A protein surface rich in arginine and lysine invites a binder covered in carboxylates, but when those charges lie among aromatic and aliphatic groups, the choice becomes harder. A charged side chain must give up water to enter an interface, and a nonpolar one must fit the space available. Our target, a bacterial exopolysaccharide biosynthesis protein, presents such a mixed surface to a helical minibinder of 94 residues.

Target sequence: MQIIQALRYRIWRVFKKYRDKQYRNRFINQNITILSMNCTGGILYHDLGLQFLSPTVNLYIKAQDFIKFCENLKYYLSIDQMIQCKEPGIVEDRKYPVAYLGDILLYLVHYHTVEEAQQKWNSRKKRINWEKIVIFNNDREGMTVALKERFEALPYKKVMFTCQPDDSHPSCYYLHGYEKDECVGIITDGKGWFGKRPIDQFDWVKFLNEV

Starting binder sequence: MSRRFQFRDLSDDQKQELEDDLFDLLRRNEGRELSSEEARSLAPEFGFDADDFDDETFFSLMNLMDDIQDDNNGRVSEEDIRRLRRILRRARRR

The two are predicted to dock like this:
């Protein structure tokens, strides 16, 4: 690694540590459950130094199934058994398991087996604070206008990150930087010398405090 | 798109420094019963995120920190230290 790269790494770590400390100092709503369609929720818990108060960590759920999940949380969270999906058209060449939870698919990207994921799902869903649920979504993986309408109708505090302005849907928050893409990218990936992340355009600490 | 730091791309000295920070944190708390607030604060002290490691390593570390907070009321065990060693050994091989 070049001397310049070593300096960038040290600067990066300092600003990241400072950022996380500032977020933690501002954050007050400690017992909040974040339900997220991908790994974003787990990363926000990590930034805040919180235990995962949600089962939707280390995995992703595609747009239609995530909306179905959120429309009937009590039903889907009552299901304790994941059934490994072996359908070649769904599993393809993925290096991680895919499983059914009832009739929705969970893409278990950061689990080695369905059994591991099931154990973590069942232990973490017991941590849910049903009085303080917030939903984090985005316009990836098959998000349509019809699904946005269903998202808007959900009875929870919620946000959907979009690559274009969407003034028709109040829960949508436009993230700059993805305007030439079909959807937002990985919004928790840091960029530049100071590790700025797309999600940090949105005051998510304030958003979580107001649940 | 800006360039991200990955554990595999760090120099040996940088890898060792990051590993030492992680081990030092866990060893300082080994066998000590932690309050819920103290256990909750372990991960921020490391200052690691998705950009310090490859994804598999990063999420393995996040799971370890979550498990410590859930199991043993935040008490760090010898098994947790062995698990950290295993995670980092795999990361070096990737």
């Amino acid at each position: 690694m070049q001397i310049i790269q070593a300096l960038r790494y040290r600067i990066w770590r300092v600003f990241k540590k400072y950022r996380d400390k500032q977020y933690r100092n501002r954050f007050i709503n400690q017992n909040i459950t974040i339900l997220s369609m991908n790994c974003t929720g787990g990363i926000l818990y990590h930034d805040l130094g919180l235990q995962f108060l949600s089962p939707t960590v280390n995995l992703y759920i595609k747009a239609q199934d995530f909306i179905k999940f959120c429309e009937n949380l009590k039903y889907y969270l009552s299901i304790d058994q994941m059934i490994q999906c072996k359908e070649p058209g769904i599993v393809e060449d993925r290096k991680y398991p895919v499983a059914y939870l009832g009739d929705i698919l969970l893409y278990l990207v950061h689990y080695h087996t369905v059994e591991e994921a099931q154990q973590k799902w069942n232990s973490r869903k017991k941590r849910i604070n049903w009085e303080k649920i917030v939903i984090f979504n985005n316009d990836r993986e098959g998000m349509t206008v019809a699904l946005k309408e269903r998202f808007e109708a959900l009875p929870y505090k919620k946000v959907m990150f979009t690559c274009q302005p969407d003034d028709s849907h109040p829960s949508c928050y436009y993230l700059h930087g993805y305007e030439k893409d079909e959807c937002v990218g990985i919004i928790t990936d840091g960029k530049g010398w100071f590790g700025k992340r797309p999600i940090d355009q949105f005051d998510w600490v304030k958003f979580l405090n107001e649940v | 798109m800006s360039r991200r730091f990955q554990f595999r791309d760090l120099s040996d000295d940088q890898k060792q420094e990051l590993e030492d920070d992680l081990f030092d944190l866990l060893r300082r708390n080994e066998g000590r019963e932690l309050s819920s607030e103290e256990a909750r604060s372990l991960a921020p002290e490391f200052g690691f995120d998705a950009d310090d490691f490859d994804d598999e390593t990063f999420f393995s570390l996040m799971n370890l920190m979550d498990d410590i907070q859930d199991d043993n009321n935040g008490r760090v065990s010898e098994e947790d230290i062995r698990r950290l060693r295993r995670i980092l050994r795999r990361a070096r091989r990737r």

All structures and effects on binding here are a model's predictions, presumably sensible but not measured. Each mutant is made from the best design so far, the incumbent, and compared with it.

Under the replacement M62R, the predicted affinity of the binder moves downward. In the incumbent, M62 on binder helix 3 lies against target G42, I43, H46 and F52. Methionine is flexible and nonpolar, which suits this largely uncharged patch, whereas arginine brings a charge that is costly to bury. That explanation is an inference, since the mutant cannot be placed reliably on the target. M62 stays.

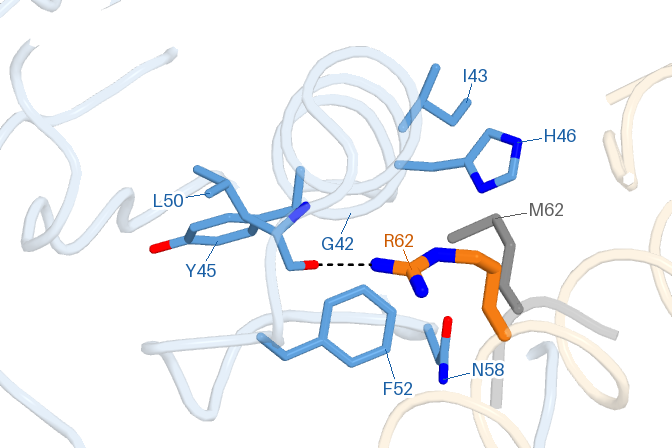
M62R near target G42, I43, H46 and F52, with the old side chain in gray, the new one in orange and target residues in blue. In every panel, a dashed line is a polar contact in that particular model; only those that persist from model to model count as bonds in the text.

It seems that S2Q and R40D, placed together in the incumbent, are unfavorable to predicted binding. Binder S2, in the opening loop, only grazes target G190. R40, on binder helix 2, hydrogen bonds to the backbone of target L48 and rests against G49 and L50. Aspartate is shorter and cannot donate such a bond, so R40D is the likelier cause, but the replacements are not separated and the mutant's position is uncertain. Neither is kept.

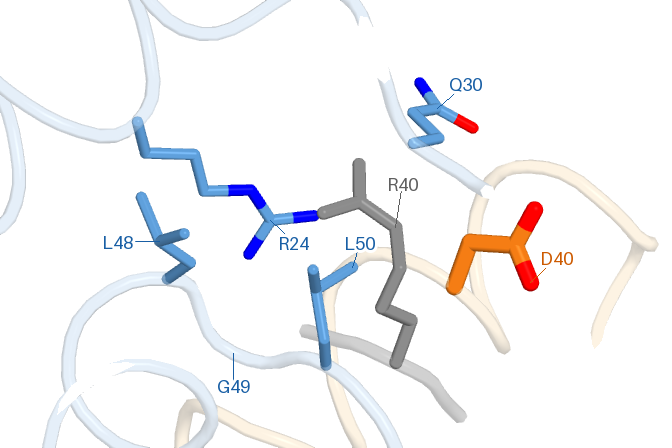
R40D, laid onto the incumbent's pose, near target R24, L48, G49 and L50.

Following D66F and D67H, the binder is expected to hold the target more weakly. Both aspartates project from helix 3 toward basic residues. Binder D66 pairs with target R124 and R127, and also touches target F52 and hydrogen bonds to its backbone, while binder D67 pairs with target K120. No dependable structure emerges for the mutant, but phenylalanine and a mostly neutral histidine would presumably leave those positive charges without partners. The incumbent stands.

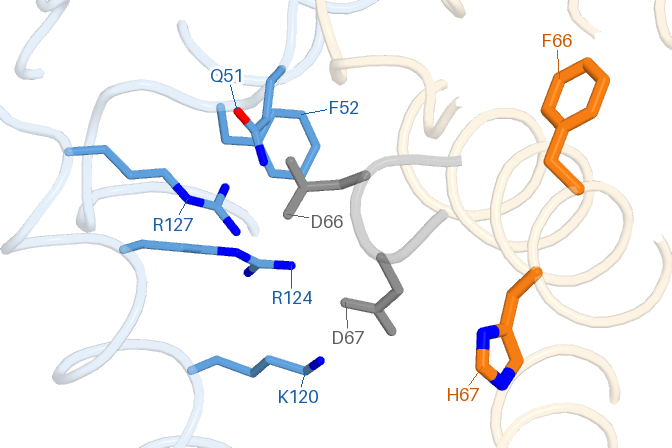
D66F and D67H, laid onto the incumbent's pose, near target F52, K120, R124 and R127.

In silico, D66E should lower affinity for the target. This replacement keeps the charge and adds only a methylene group, so charge alone cannot be what the position needs. Aspartate probably has the reach to meet the backbone of target F52 together with R124 and R127, and glutamate may overshoot. The mutant's modelled placement is too uncertain to confirm this, and D66 is retained.

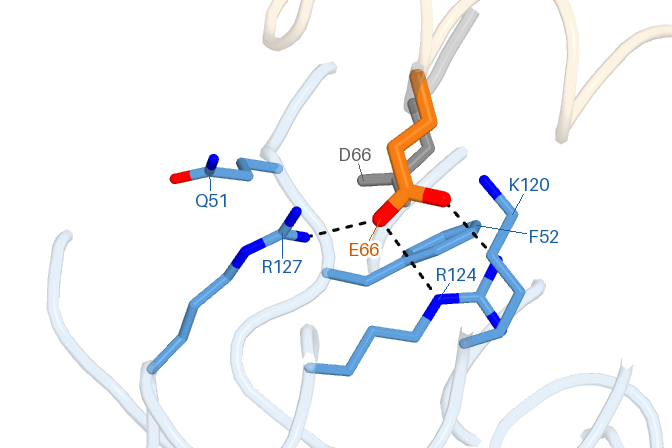
D66E beside target Q51, F52, R124 and R127.

Once S2D is made, the predicted interaction with the target is preserved at about the incumbent's level. Binder S2 has only a glancing contact with target G190, so there is probably little to lose. A carboxylate might be expected to find nearby target K191, but the mutant yields no trustworthy pose in which to look for that pairing. The replacement is not carried forward.

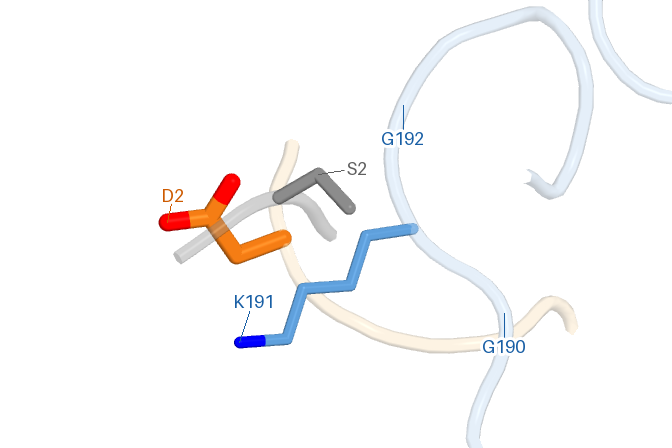
S2D near target G190, K191 and G192.

Under D70N, the computed affinity moves sharply upward. In binder helix 3, D70 hydrogen bonds to target Q51 and forms a salt bridge with R127. Asparagine, similar in size but neutral, gives up these interactions and simply lies against R127. Contacts also shift along binder helix 2: A43 meets target G49, the backbone of G47 bonds to target H46, and F48 trades its packing on target H46 for R13. Binder F5 and D49 stop packing against target Q5 and K16, respectively.

The local contacts do not explain so large a gain. Perhaps removing a charge near binder D66 and D67 eases repulsion and lets the binder settle differently. Evidently a modelled salt bridge need not be an asset. This mutant becomes the incumbent.

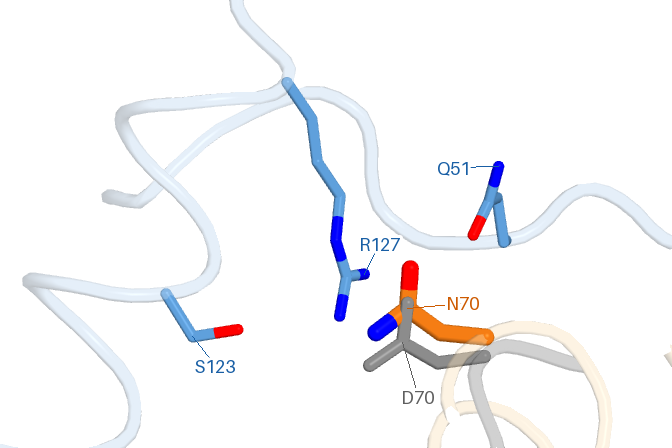
D70N beside target Q51, S123 and R127.

It seems from the prediction that D52F, placed in this incumbent, is unfavorable to binding. Binder D52, on helix 2, lies against target Y9 and W12, hydrogen bonds to Y9, and pairs with R13 and K16. Phenylalanine keeps the contact with the aromatic rings but has no polar group to offer. The backbone bonds from binder G47 and F48 to target H46 and K16 also disappear. New packing by binder R4 and F5 apparently does not repay these losses, and the mutant is set aside.

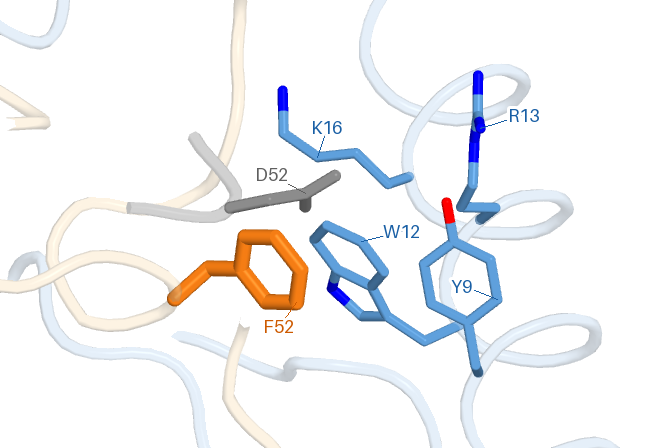
D52F among target Y9, W12, R13 and K16.

Following F59Y and M62R, the binder is predicted to bind far more weakly. These positions lie a turn apart on helix 3, where F59 covers target C39, I43, N58 and H110, and M62 meets target H46 and F52. The mutant has no reliable bound arrangement. M62R was unfavorable alone, so a charge in this patch is again a reasonable suspect, although the tyrosine's share is unknown. The incumbent is unchanged.

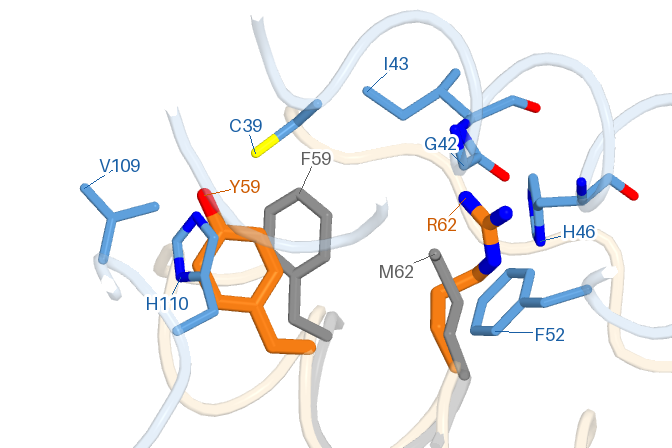
F59Y and M62R, laid onto the incumbent's pose, near target C39, I43, H46, F52 and H110.

In silico, P44A should raise affinity for the target. Binder P44 sits in helix 2 against target R24 and G49. Alanine keeps only the R24 contact, but binder R40, a turn away, regains its hydrogen bond to the backbone of target L48 and its packing against G49. Proline restricts the backbone and lacks an amide hydrogen, so alanine may allow a more regular helix that positions R40 better. P44A joins D70N in the incumbent.

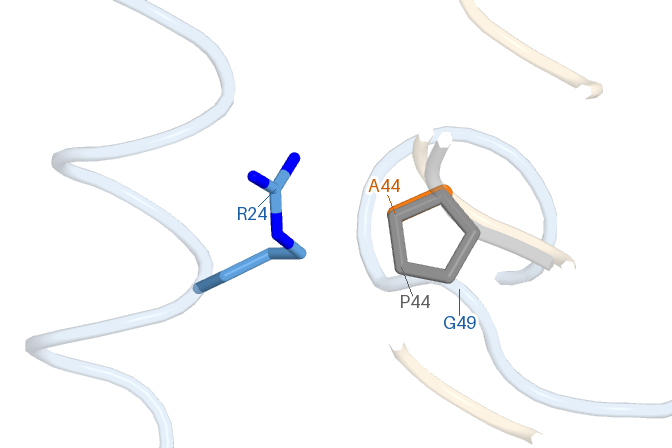
P44A beside target R24 and G49.

Once D52F and F58L are made together, the modelled interaction is strengthened. Binder position 52 again loses its hydrogen bond and salt bridges, but this time the ring nestles against target R13 and K16 as well as Y9 and W12. The long hydrocarbon stems of arginine and lysine can serve as packing surfaces. On binder helix 3, F58 rests on target I43 and H46, which the smaller leucine scarcely reaches. Elsewhere, binder F48 loses its backbone bond to target K16, and binder D51 its packing on target H46.

Since D52F alone was unfavorable in the earlier incumbent, its effect may depend on context. F58L, the P44A now present, or both could help the ring seat itself, or leucine could be beneficial in its own right. Neither replacement can take the credit alone, and both enter the incumbent.

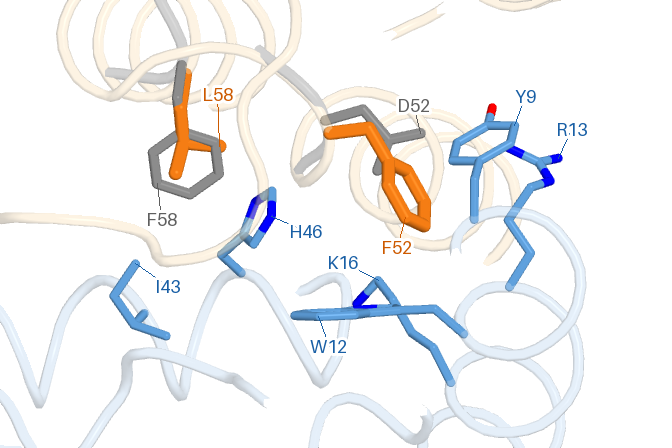
D52F and F58L with target Y9, W12, R13, K16, I43 and H46.

Under S2K and M62L, the expected affinity moves downward. Binder S2 has no persistent partner in this incumbent, and lysine there only brushes target R8, K191 and G192, a positively charged neighborhood. Leucine at binder position 62 keeps target H46 but loses methionine's contacts with G42, I43 and F52. Its shorter, branched shape probably fills the patch less well, although repulsion of the lysine may contribute. Both replacements are dropped.

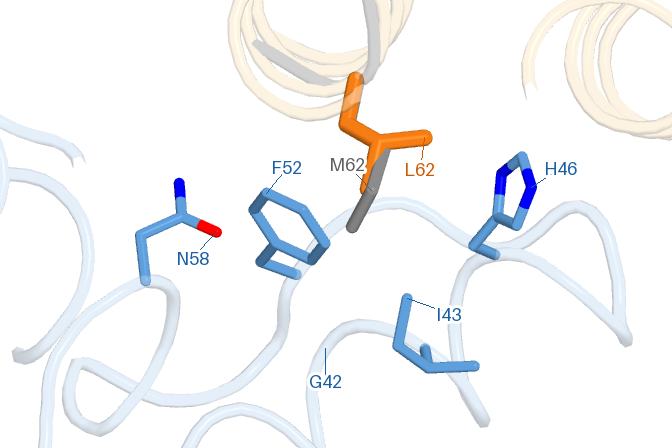
M62L beside target G42, I43, H46 and F52.

It seems that Q14I, placed in the incumbent, is inconsequential for predicted binding. Q14, on binder helix 1, leans on target Y9, and isoleucine keeps that contact while also reaching target A6. The extra nonpolar contact is presumably too peripheral to matter, so Q14 remains.

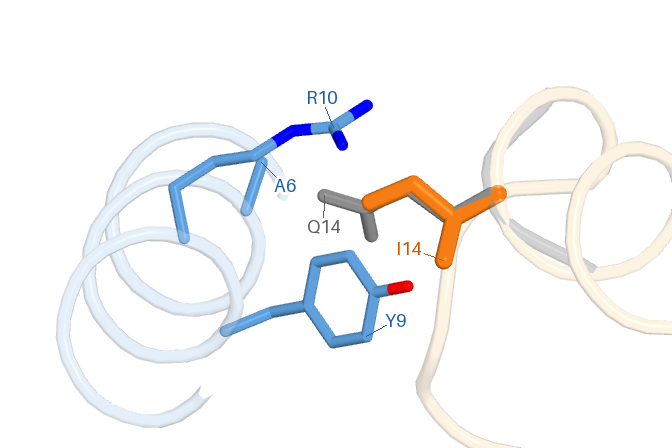
Q14I near target A6, Y9 and R10.

Following L18A and Q69N, the binder is computed to bind more weakly. Binder Q69, on helix 3, lies along target Q51 and hydrogen bonds to the backbone at G49 and Q51. Asparagine has the same amide on a shorter arm, loses those bonds and hardly reaches Q51. On binder helix 1, alanine gives up the faint contact of L18 with target Y9 and R13, and might also loosen the binder's own fold. The lost bonds are a plausible cause, though not an isolated one. The incumbent stays.

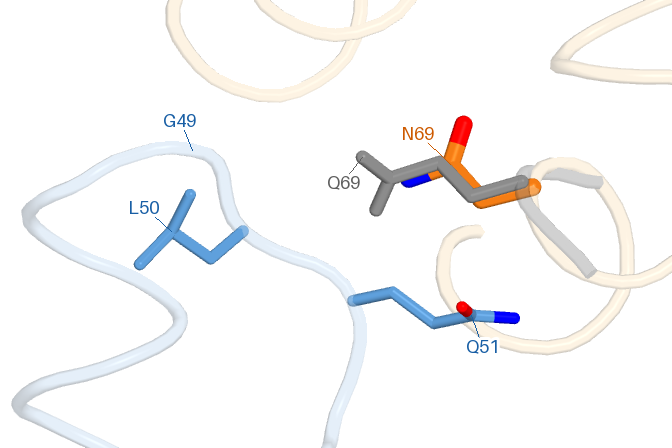
Q69N beside target G49, L50 and Q51.

In silico, R3T with F59Y should not appreciably alter affinity. In the binder's opening loop, R3 only skims target D189, while T3 makes a backbone hydrogen bond to target R8. Tyrosine at binder position 59 covers target C39, I43, N58 and H110 just as phenylalanine does, and binder R40 loses touch with target L50. The added hydroxyl appears tolerated, which fits the earlier suspicion of M62R, though opposing effects could cancel here. Neither replacement is adopted.

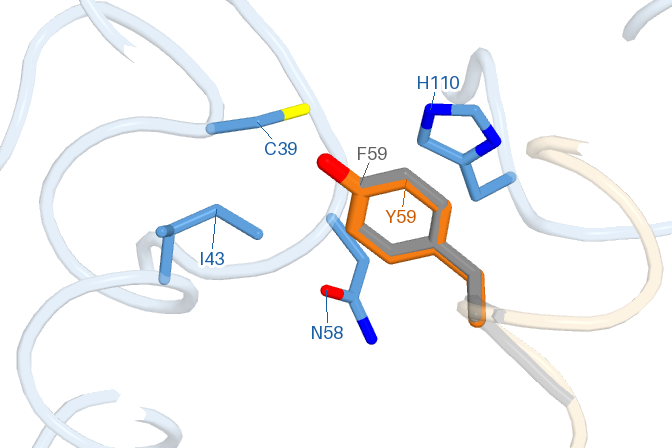
F59Y among target C39, I43, N58 and H110.

Once L18F and E56H are made, the predicted interaction is undermined. Phenylalanine at binder position 18 presses against target Y9, which leucine only approaches, while position 56 on binder helix 3 stays at the fringe of target H112. Meanwhile binder F5, Q14 and F52 lose their packing on target W12, Y9 and K16, respectively. The larger ring may gain its contact by displacing its neighbors, but removing the charge of E56 could also matter. The mutant is not kept.

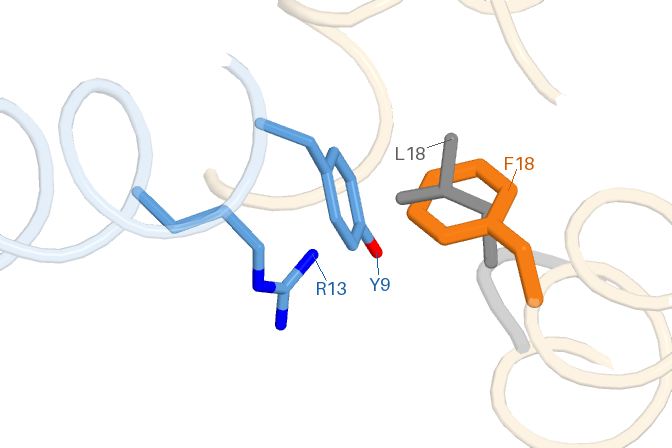
L18F near target Y9 and R13.

The best design overall carries P44A, D52F, F58L and D70N. It is predicted to bind far better than the starting design, and its interface is modelled with confidence.

Final binder sequence: MSRRFQFRDLSDDQKQELEDDLFDLLRRNEGRELSSEEARSLAAEFGFDADFFDDETLFSLMNLMDDIQNDNNGRVSEEDIRRLRRILRRARRR

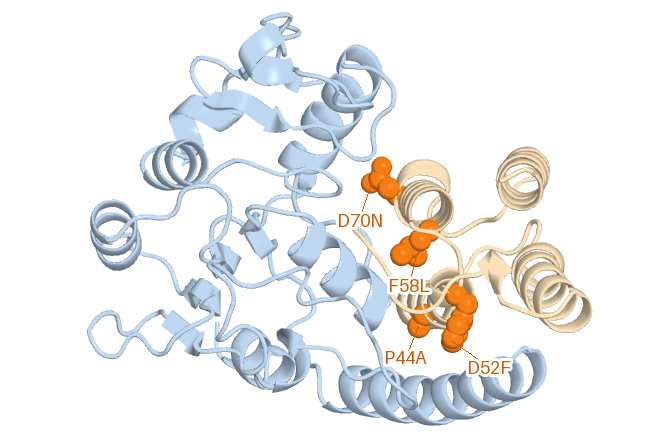
The final complex, with the target in pale blue, the binder in pale orange and the side chains that differ from the start as orange spheres.

For this target, the predictions favor a binder whose helix 3 combines nonpolar packing with well-placed polar groups. An aromatic ring at binder position 59 and methionine at 62 cover the patch around target I43 and H46. Aspartate at binder position 66 meets target R124 and R127, supported in the model by binder N63 and D67, and glutamine at 69 has the length to reach the target backbone. At binder position 70, neutral asparagine is strongly preferred to aspartate.

On binder helix 2, the predictions favor alanine over proline at 44 and retain arginine at 40 to bond with the target backbone. Binder F52 joins F5 on the surface around target Y9 and W12, but is favored only in the design that also has A44 and L58. The changes to avoid are arginine at 62 and a longer acid at 66, and, on the weaker evidence of paired replacements, leucine at 62, charge reversal at 40, removal of the acids at 66 and 67, a shorter amide at 69 and a change of size at 18. Basic as this surface is, the predictions reward negative charge only at particular positions and with suitable reach.